How does a protein grip a surface that is part grease and part charge? The site in question is built mostly of β-strands, with hydrophobic side chains lying beside charged and polar ones. A binder has to cover the first kind without stripping water from the second and offering nothing in return. Our target is a DUF35 domain-containing protein from a Rhodobiaceae bacterium, possibly just one domain of it, and our binder is a nanobody. Every structure and binding outcome here is computed, and none is measured.

The target sequence: MDILQVYKCVKCSKETFPQKLICNNCGSIDFIMINSEHAIVEETSIIRHMLGSKDWKPRKIGSVRTNKGVLLTVGLSDEIVSGDKIILFQKDGAILGRKE

The starting nanobody: QVKLEESGGGLVQAGGSLRLSCAASERSGSIKAMAWFRQAPGAEREFVAVIRLSNGVTYYADSVKGRFTISRDNAKVTVYLQMNNLKREDTAVYFCAVLLRRLLTDNEKNYDYWGQGTQVTVSS

A model of the two together, with the target as the first chain:
Amino acid sequence: MDILQVYKCVKCSKETFPQKLICNNCGSIDFIMINSEHAIVEETSIIRHMLGSKDWKPRKIGSVRTNKGVLLTVGLSDEIVSGDKIILFQKDGAILGRKE
Amino acid sequence: QVKLEESGGGLVQAGGSLRLSCAASERSGSIKAMAWFRQAPGAEREFVAVIRLSNGVTYYADSVKGRFTISRDNAKVTVYLQMNNLKREDTAVYFCAVLLRRLLTDNEKNYDYWGQGTQVTVSS
Repeated sequence: MDILQVYKCVKCSKETFPQKLICNNCGSIDFIMINSEHAIVEETSIIRHMLGSKDWKPRKIGSVRTNKGVLLTVGLSDEIVSGDKIILFQKDGAILGRKE
Repeated sequence: QVKLEESGGGLVQAGGSLRLSCAASERSGSIKAMAWFRQAPGAEREFVAVIRLSNGVTYYADSVKGRFTISRDNAKVTVYLQMNNLKREDTAVYFCAVLLRRLLTDNEKNYDYWGQGTQVTVSS
């Protein structure tokens, strides 16, 4: 499991995810990858069905916001609710959150 | 294969300055960026600064911003770290590292080659 990395513009410090070719704030093409592991859950919902999947189990997802304002949609454990502080990580190509 | 030689470390009083150098042996022009990391006793190695060799773009850790300057020699594959207003907490072994790819990173696991390190000691 890897700490999520986001892309920080080296000129204006705006953080983004996923990677962009050009900074939306200042037009720079220069970025650095940095760790971004802390976020707060804003909203949650449950995906009950996945098209083309016969064995889909309901899964919680949420919109979460990092300390620098990056908004992400991530997979969450069932116990996590709006307002919770979480640690972001990547596993098997998915962005996930676990309770701090 | 890349060989890195760091120099310039030593003992200095708090408030003082040191300049570190790192020269890389270059076989193919494959080095895209060079960085400094440091490791204090009992601590994990931490990022200090990185410079992209092609255009001089830099990035610094917050703890050194405004006090340290990374620079490059355009004629050589060499980078420098000018360290001003040194503090006791700057005491560490300083490592030079290289990236063979263009995307900069502060994560040590993404760096391709490492120097042996040079000791910097800041006395009270």

Numbering runs sequentially along each chain, without an antibody scheme. At the start, the binder's CDR2 forms a salt bridge from Arg52 to the target's Asp30, and rests Val57 against Val10 and Asp30. Its Tyr59 hydrogen-bonds to the target's Lys8 and lies against Lys8 and Ile32. In CDR3, Leu103 meets the target's Tyr7, Phe31 and Met33, Leu104 meets Ile32, Thr105 meets Met33, and Asp106 meets Ile34. The backbones of Leu104 and Asp106 both hydrogen-bond to that of Met33. Each variant is compared with the working design, meaning the best so far, and substitutions are always in the binder.

In the Thr105Asn variant, predicted recognition of the target is intact. Threonine leans on the target's Met33, whereas asparagine hydrogen-bonds to Gln5. Trading a nonpolar contact for a polar one appears to come out even here, so we keep the starting design.

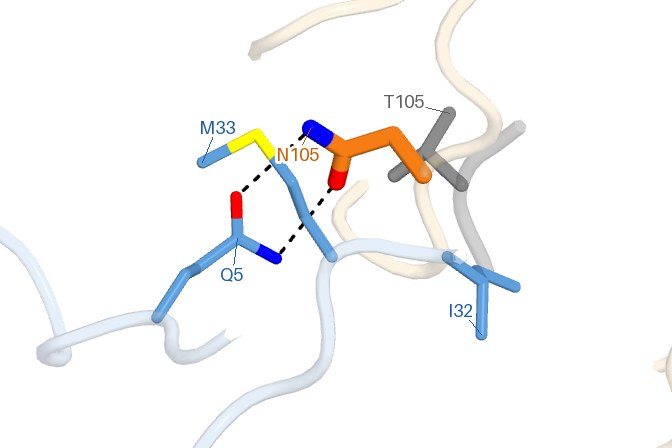
Thr105Asn near the target's Gln5, Ile32 and Met33, with the old side chain in gray, the new one in orange and target residues in blue. Throughout, dashed lines are the polar contacts of just the one model drawn; the text counts only contacts that most of the models share.

The computed outcome of Asn110Lys is a complex of essentially unchanged stability. This CDR3 asparagine only grazes the target's Gln5 and Met33, and lysine grazes Gln5 alone. A charge so far out on the rim probably stays in water, and the substitution is not kept.

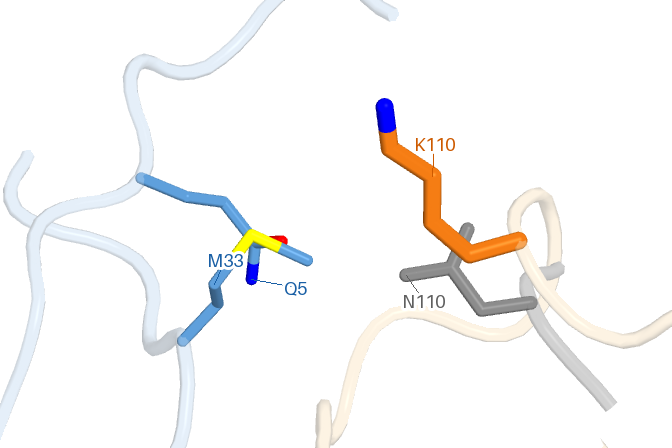
Asn110Lys beside the target's Gln5 and Met33.

If Ser28Thr/Thr105Asn is introduced, binding is expected to stay about the same. Position 28, in CDR1, has no lasting contact with the target either way. Asn105 again exchanges the target's Met33 for a hydrogen bond to Gln5, and the binder's Asn110 now bonds to Gln5 too. The extra polar contact brings no evident gain, and the working design stands.

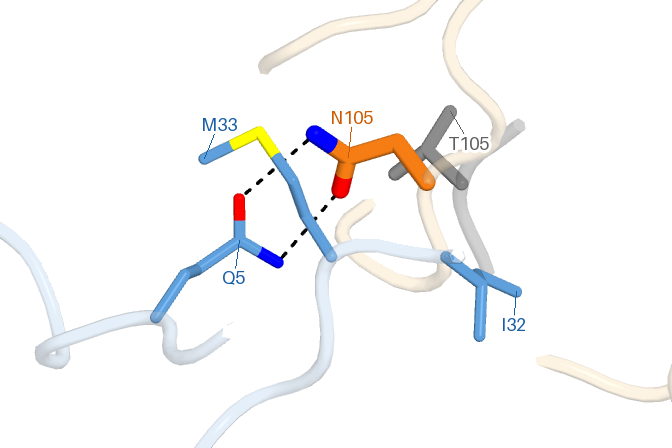
Thr105Asn with the target's Gln5, Ile32 and Met33.

Thr58Phe renders the binder neither more nor less potent in the prediction. Both side chains merely brush the target's Val10, so the large ring finds little to cover. Its CDR2 neighbor Val57 loses contact with Val10 at no apparent cost. We keep threonine.

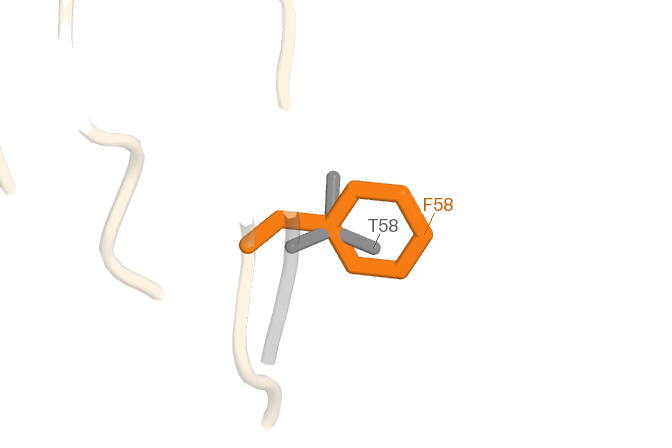
Thr58Phe, with no target residue near enough to be drawn.

For Val50Asp, the computed call is far worse. This CDR2 valine makes only glancing contact with the target's Ile32, yet with aspartate the binder can no longer be placed reliably on the target. The old contact hardly explains so large a loss. A carboxylate may be costly to bury near that isoleucine, or it may disturb the nanobody itself.

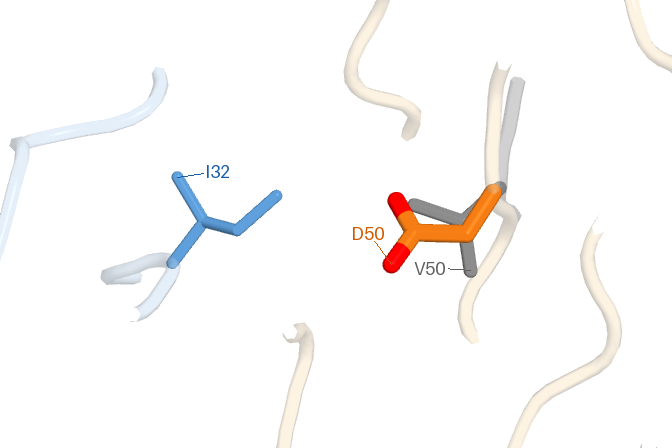
Val50Asp and the target's Ile32.

Following Val57Ile, the binder is predicted to hold the target about as tightly as the working design does. Valine touches the target's Val10 and Asp30, and isoleucine retains only Val10. Preserving the match between branched hydrophobic side chains seems to be enough, but without a gain, valine stays.

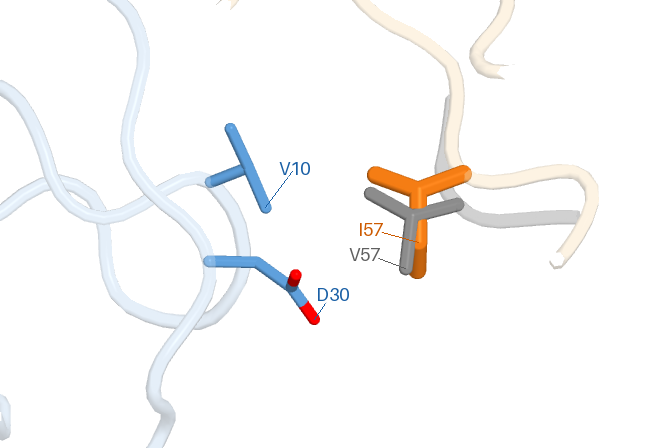
Val57Ile next to the target's Val10 and Asp30.

In the Val57Arg variant, predicted recognition is poorer. One might imagine arginine pairing with the target's Asp30, but no dependable binding geometry emerges. Taken with the isoleucine result, this suggests that the spot beside the target's Val10 suits a compact nonpolar group better than a long charged one.

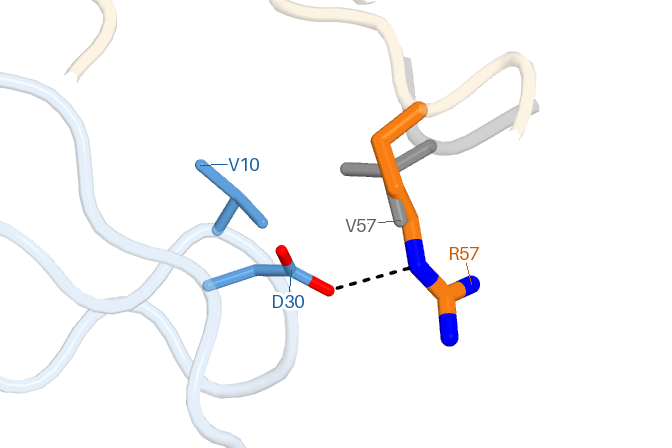
Val57Arg next to the target's Val10 and Asp30.

The modelled outcome of Tyr59Arg is a greatly destabilized complex. Tyrosine offers both a hydrogen bond to the target's Lys8 and a flat ring against Lys8 and Ile32. With arginine, the binder's position becomes uncertain. Removing the ring and bringing a positive charge toward a lysine could both contribute. Our working design is still the starting one.

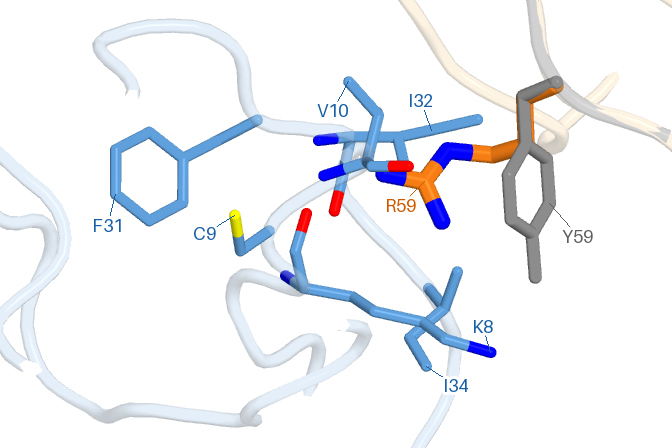
Tyr59Arg, overlaid on the earlier design's pose, among target residues including Lys8, Val10, Ile32 and Ile34.

If Asp106Val/Asn110Lys is introduced, binding is expected to improve. Val106 keeps the backbone hydrogen bond to the target's Met33 and the contact with Ile34, and adds Ile32. Lys110 only skims Gln5. Elsewhere, the binder's Leu103 loses the target's Phe31, and Thr105 eases off Met33.

Since Asn110Lys alone made no difference, valine is the likelier source of the gain, although it is not tested by itself. It replaces a carboxylate beside the target's isoleucines with a nonpolar side chain that also favors strand geometry. Both substitutions enter the working design.

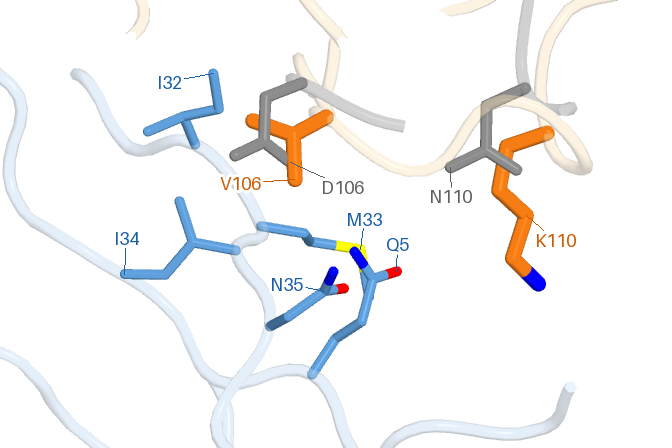
Asp106Val/Asn110Lys with the target's Gln5, Ile32, Met33, Ile34 and Asn35.

Arg52Lys renders the binder more potent by prediction. The salt bridge to the target's Asp30 survives, the binder's Asn55 gains a hydrogen bond to that same aspartate, and Leu103 recovers the target's Phe31. Lysine delivers the same charge with a smaller head group, which may let the loops settle more closely. We carry Lys52 forward.

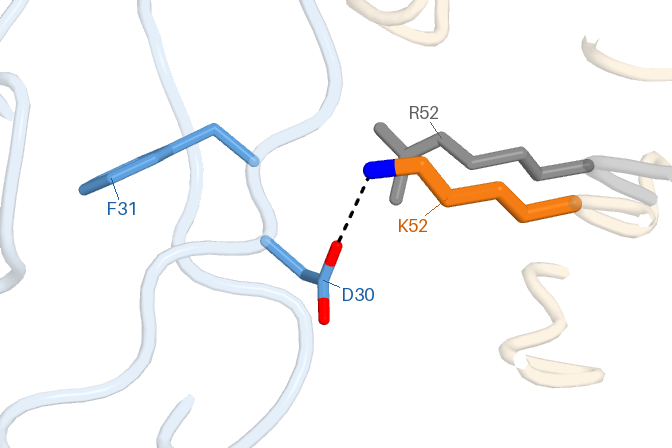
Arg52Lys with the target's Asp30 and Phe31.

For Thr105Asn on this updated design, the computed call is better. Threonine now makes only faint contact with the target's Gln5, Ile32 and Met33. Asparagine hydrogen-bonds to Gln5, while the binder's Asn107 loses its close contact there.

Why does a previously neutral substitution help? Earlier it sacrificed a real contact with the target's Met33, and now there seems to be little left to sacrifice. The value of a substitution can depend on its neighbors. Asn105 joins Lys52, Val106 and Lys110 in the working design.

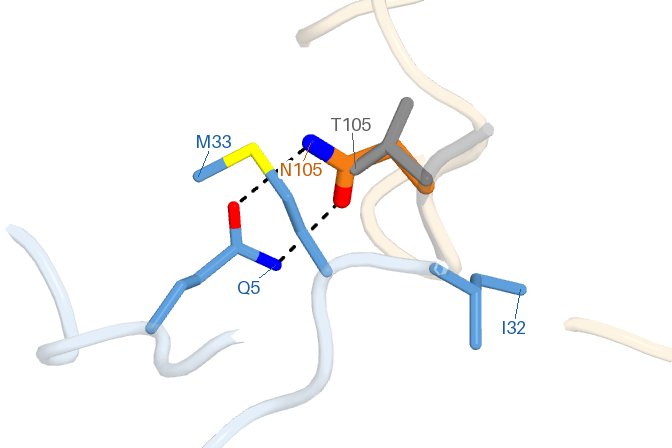
Thr105Asn in the updated design, near the target's Gln5, Ile32 and Met33.

Following Tyr59Asn/Leu104Val, the binder is predicted to bind far less tightly. In the working design, Tyr59 bonds to the target's Lys8 and covers Lys8, Ile32 and Ile34, while Leu104 lies on Ile32 and pairs its backbone with Met33. The variant has no trustworthy docked arrangement. Both substitutions shrink side chains around the target's Ile32, but we cannot divide the blame between them.

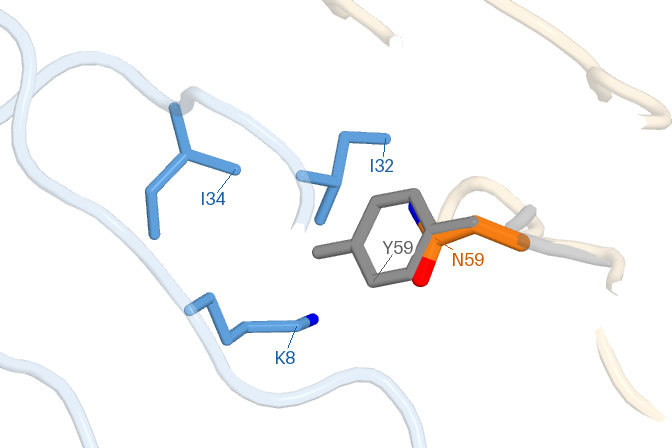
Tyr59Asn with the target's Lys8, Ile32 and Ile34.

In the Tyr59Leu variant, predicted recognition is much poorer. Leucine still touches the target's Lys8 and Ile32 and picks up Val10, but the hydrogen bond to Lys8 and the contact with Ile34 are gone. Hydrophobicity alone seems insufficient. Every replacement tried here lacks tyrosine's combination of an aromatic ring and a hydroxyl, though these variants do not tell us which feature matters more.

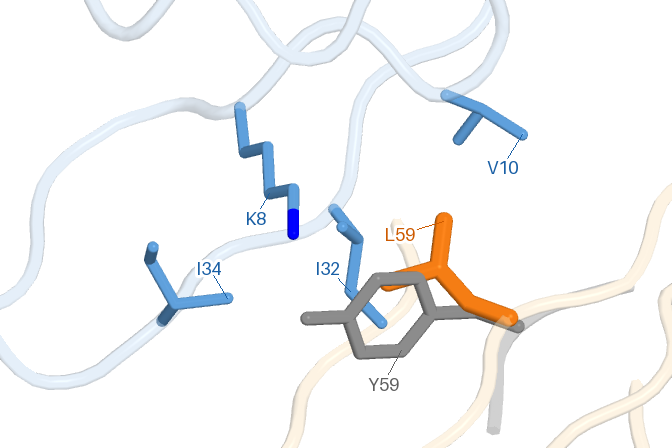
Tyr59Leu among the target's Lys8, Val10, Ile32 and Ile34.

The computed outcome of Leu103Glu/Leu104Ala is a severely destabilized complex. Glu103 keeps the target's Met33 but loses Tyr7 and Phe31. Ala104 retains both the Ile32 contact and the backbone bond to Met33, though with much less surface to offer. A charge beside the aromatic rings and thinner coverage of the isoleucine are both plausible costs, and this pair cannot separate them.

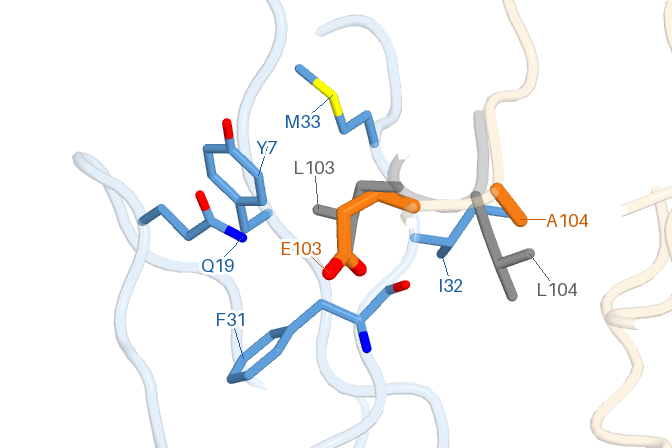
Leu103Glu/Leu104Ala with the target's Tyr7, Gln19, Phe31, Ile32 and Met33.

If Val106Trp is introduced, binding is expected to weaken sharply. The backbone bond to the target's Met33 persists, but the side chain now lies against Ile34 and Asn35 and gives up Ile32. The indole is probably too large to sit where valine does. Notice that the original aspartate missed Ile32 as well. Valine stays.

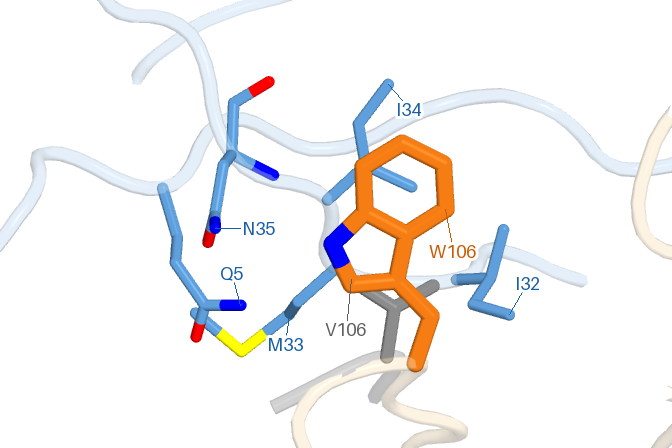
Val106Trp with the target's Gln5, Ile32, Met33, Ile34 and Asn35.

Leu103Asn renders the binder less potent in the prediction. Asparagine keeps the target's Met33 and hydrogen-bonds to Gln19, and the binder's Leu104 gains a backbone bond to the target's Phe31. Yet position 103 loses its contacts with Tyr7 and Phe31, just as it did with glutamate. The new hydrogen bonds apparently cannot pay for the lost hydrophobic packing, so we keep leucine.

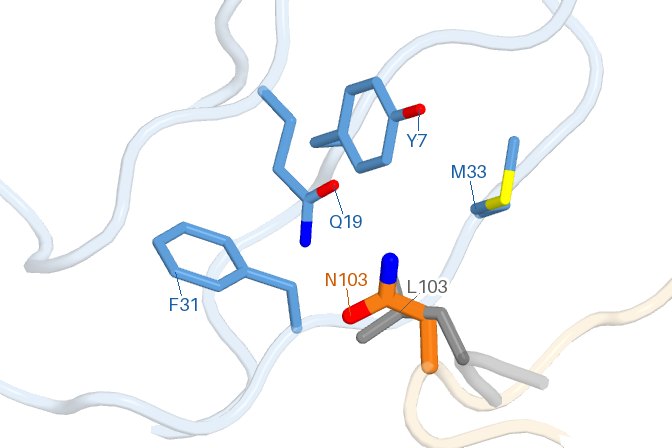
Leu103Asn among the target's Tyr7, Gln19, Phe31 and Met33.

For Lys110Gln, the computed call is no difference. Lysine just brushes the target's Gln5, and glutamine makes no sustained contact. This supports the inference that Val106 drove the earlier paired improvement. Lys110 remains by default.

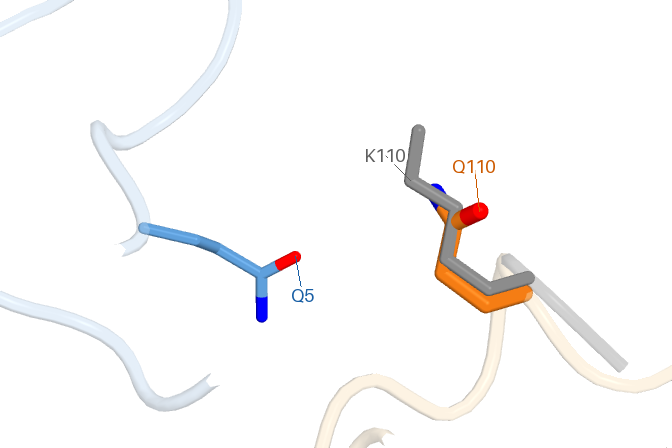
Lys110Gln near the target's Gln5.

Following Val106Ile, the binder is predicted to bind about as tightly as the working design. Isoleucine preserves the contacts with the target's Ile32 and Ile34 and the backbone bond to Met33. There seems to be room for an extra carbon in a similarly branched side chain, but no reward for it, and valine is retained.

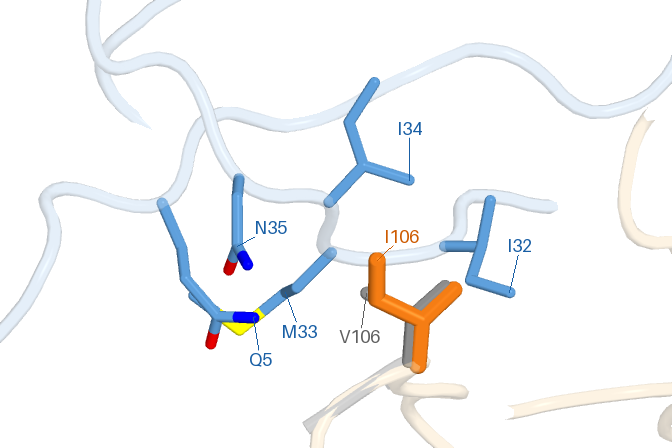
Val106Ile with the target's Gln5, Ile32, Met33, Ile34 and Asn35.

In the Val106Trp/Asn107Leu variant, predicted recognition is far poorer. Val106 had covered the target's Ile32 and Ile34, while Asn107 lay at the fringe near Gln5, and with both replaced the binding mode is unresolved. Tryptophan alone was already very damaging and could account for this. Leucine offers no rescue, and its own effect is unknown.

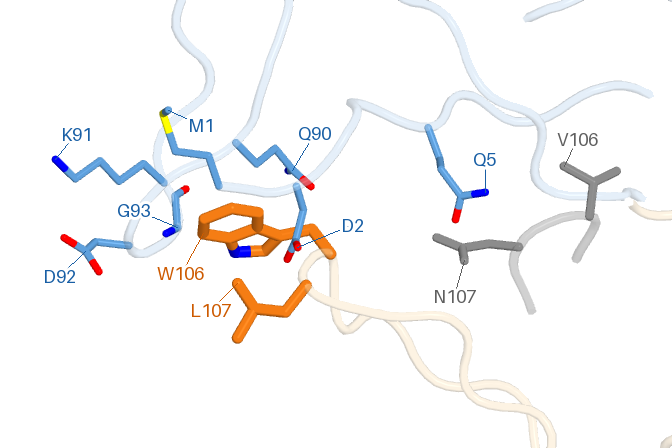
Val106Trp/Asn107Leu, overlaid on the earlier design's pose, with target residues including Met1, Asp2, Gln5 and Gln90 through Gly93.

The best design overall therefore carries Arg52Lys/Thr105Asn/Asp106Val/Asn110Lys. It is predicted to bind far better than the starting nanobody, although confidence in its modelled interface is only moderate.

Its sequence: QVKLEESGGGLVQAGGSLRLSCAASERSGSIKAMAWFRQAPGAEREFVAVIKLSNGVTYYADSVKGRFTISRDNAKVTVYLQMNNLKREDTAVYFCAVLLRRLLNVNEKKYDYWGQGTQVTVSS

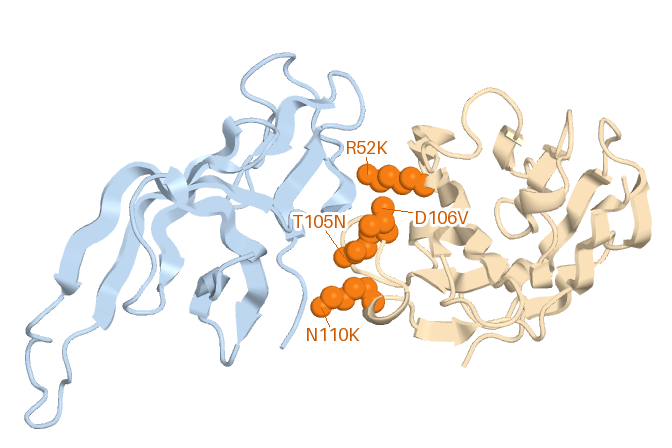
The whole final complex, with the target in pale blue, the binder in pale orange and side chains that differ from the start as orange spheres.

So what does this target want? The predictions favor a CDR3 that pairs its backbone with the target's Met33 through positions 104 and 106, and fits aliphatic side chains to the surface around it. That means leucine at 103 against the target's Tyr7, Phe31 and Met33, and valine or isoleucine at 106 against Ile32 and Ile34. Leucine at 104 is the prudent choice, though it is never varied alone. With the other favorable substitutions in place, asparagine at 105 adds a useful hydrogen bond to the target's Gln5.

In CDR2, the predictions favor tyrosine at 59 for the target's Lys8 and nearby isoleucines, lysine at 52 with Asn55 for Asp30, and valine or isoleucine at 57 for Val10. Binder positions 28, 58 and 110 appear indifferent to the changes tried. What they disfavor is aspartate at 50, arginine at 57, giving up Tyr59, a polar side chain at 103, and either aspartate or a ring as bulky as tryptophan's at 106.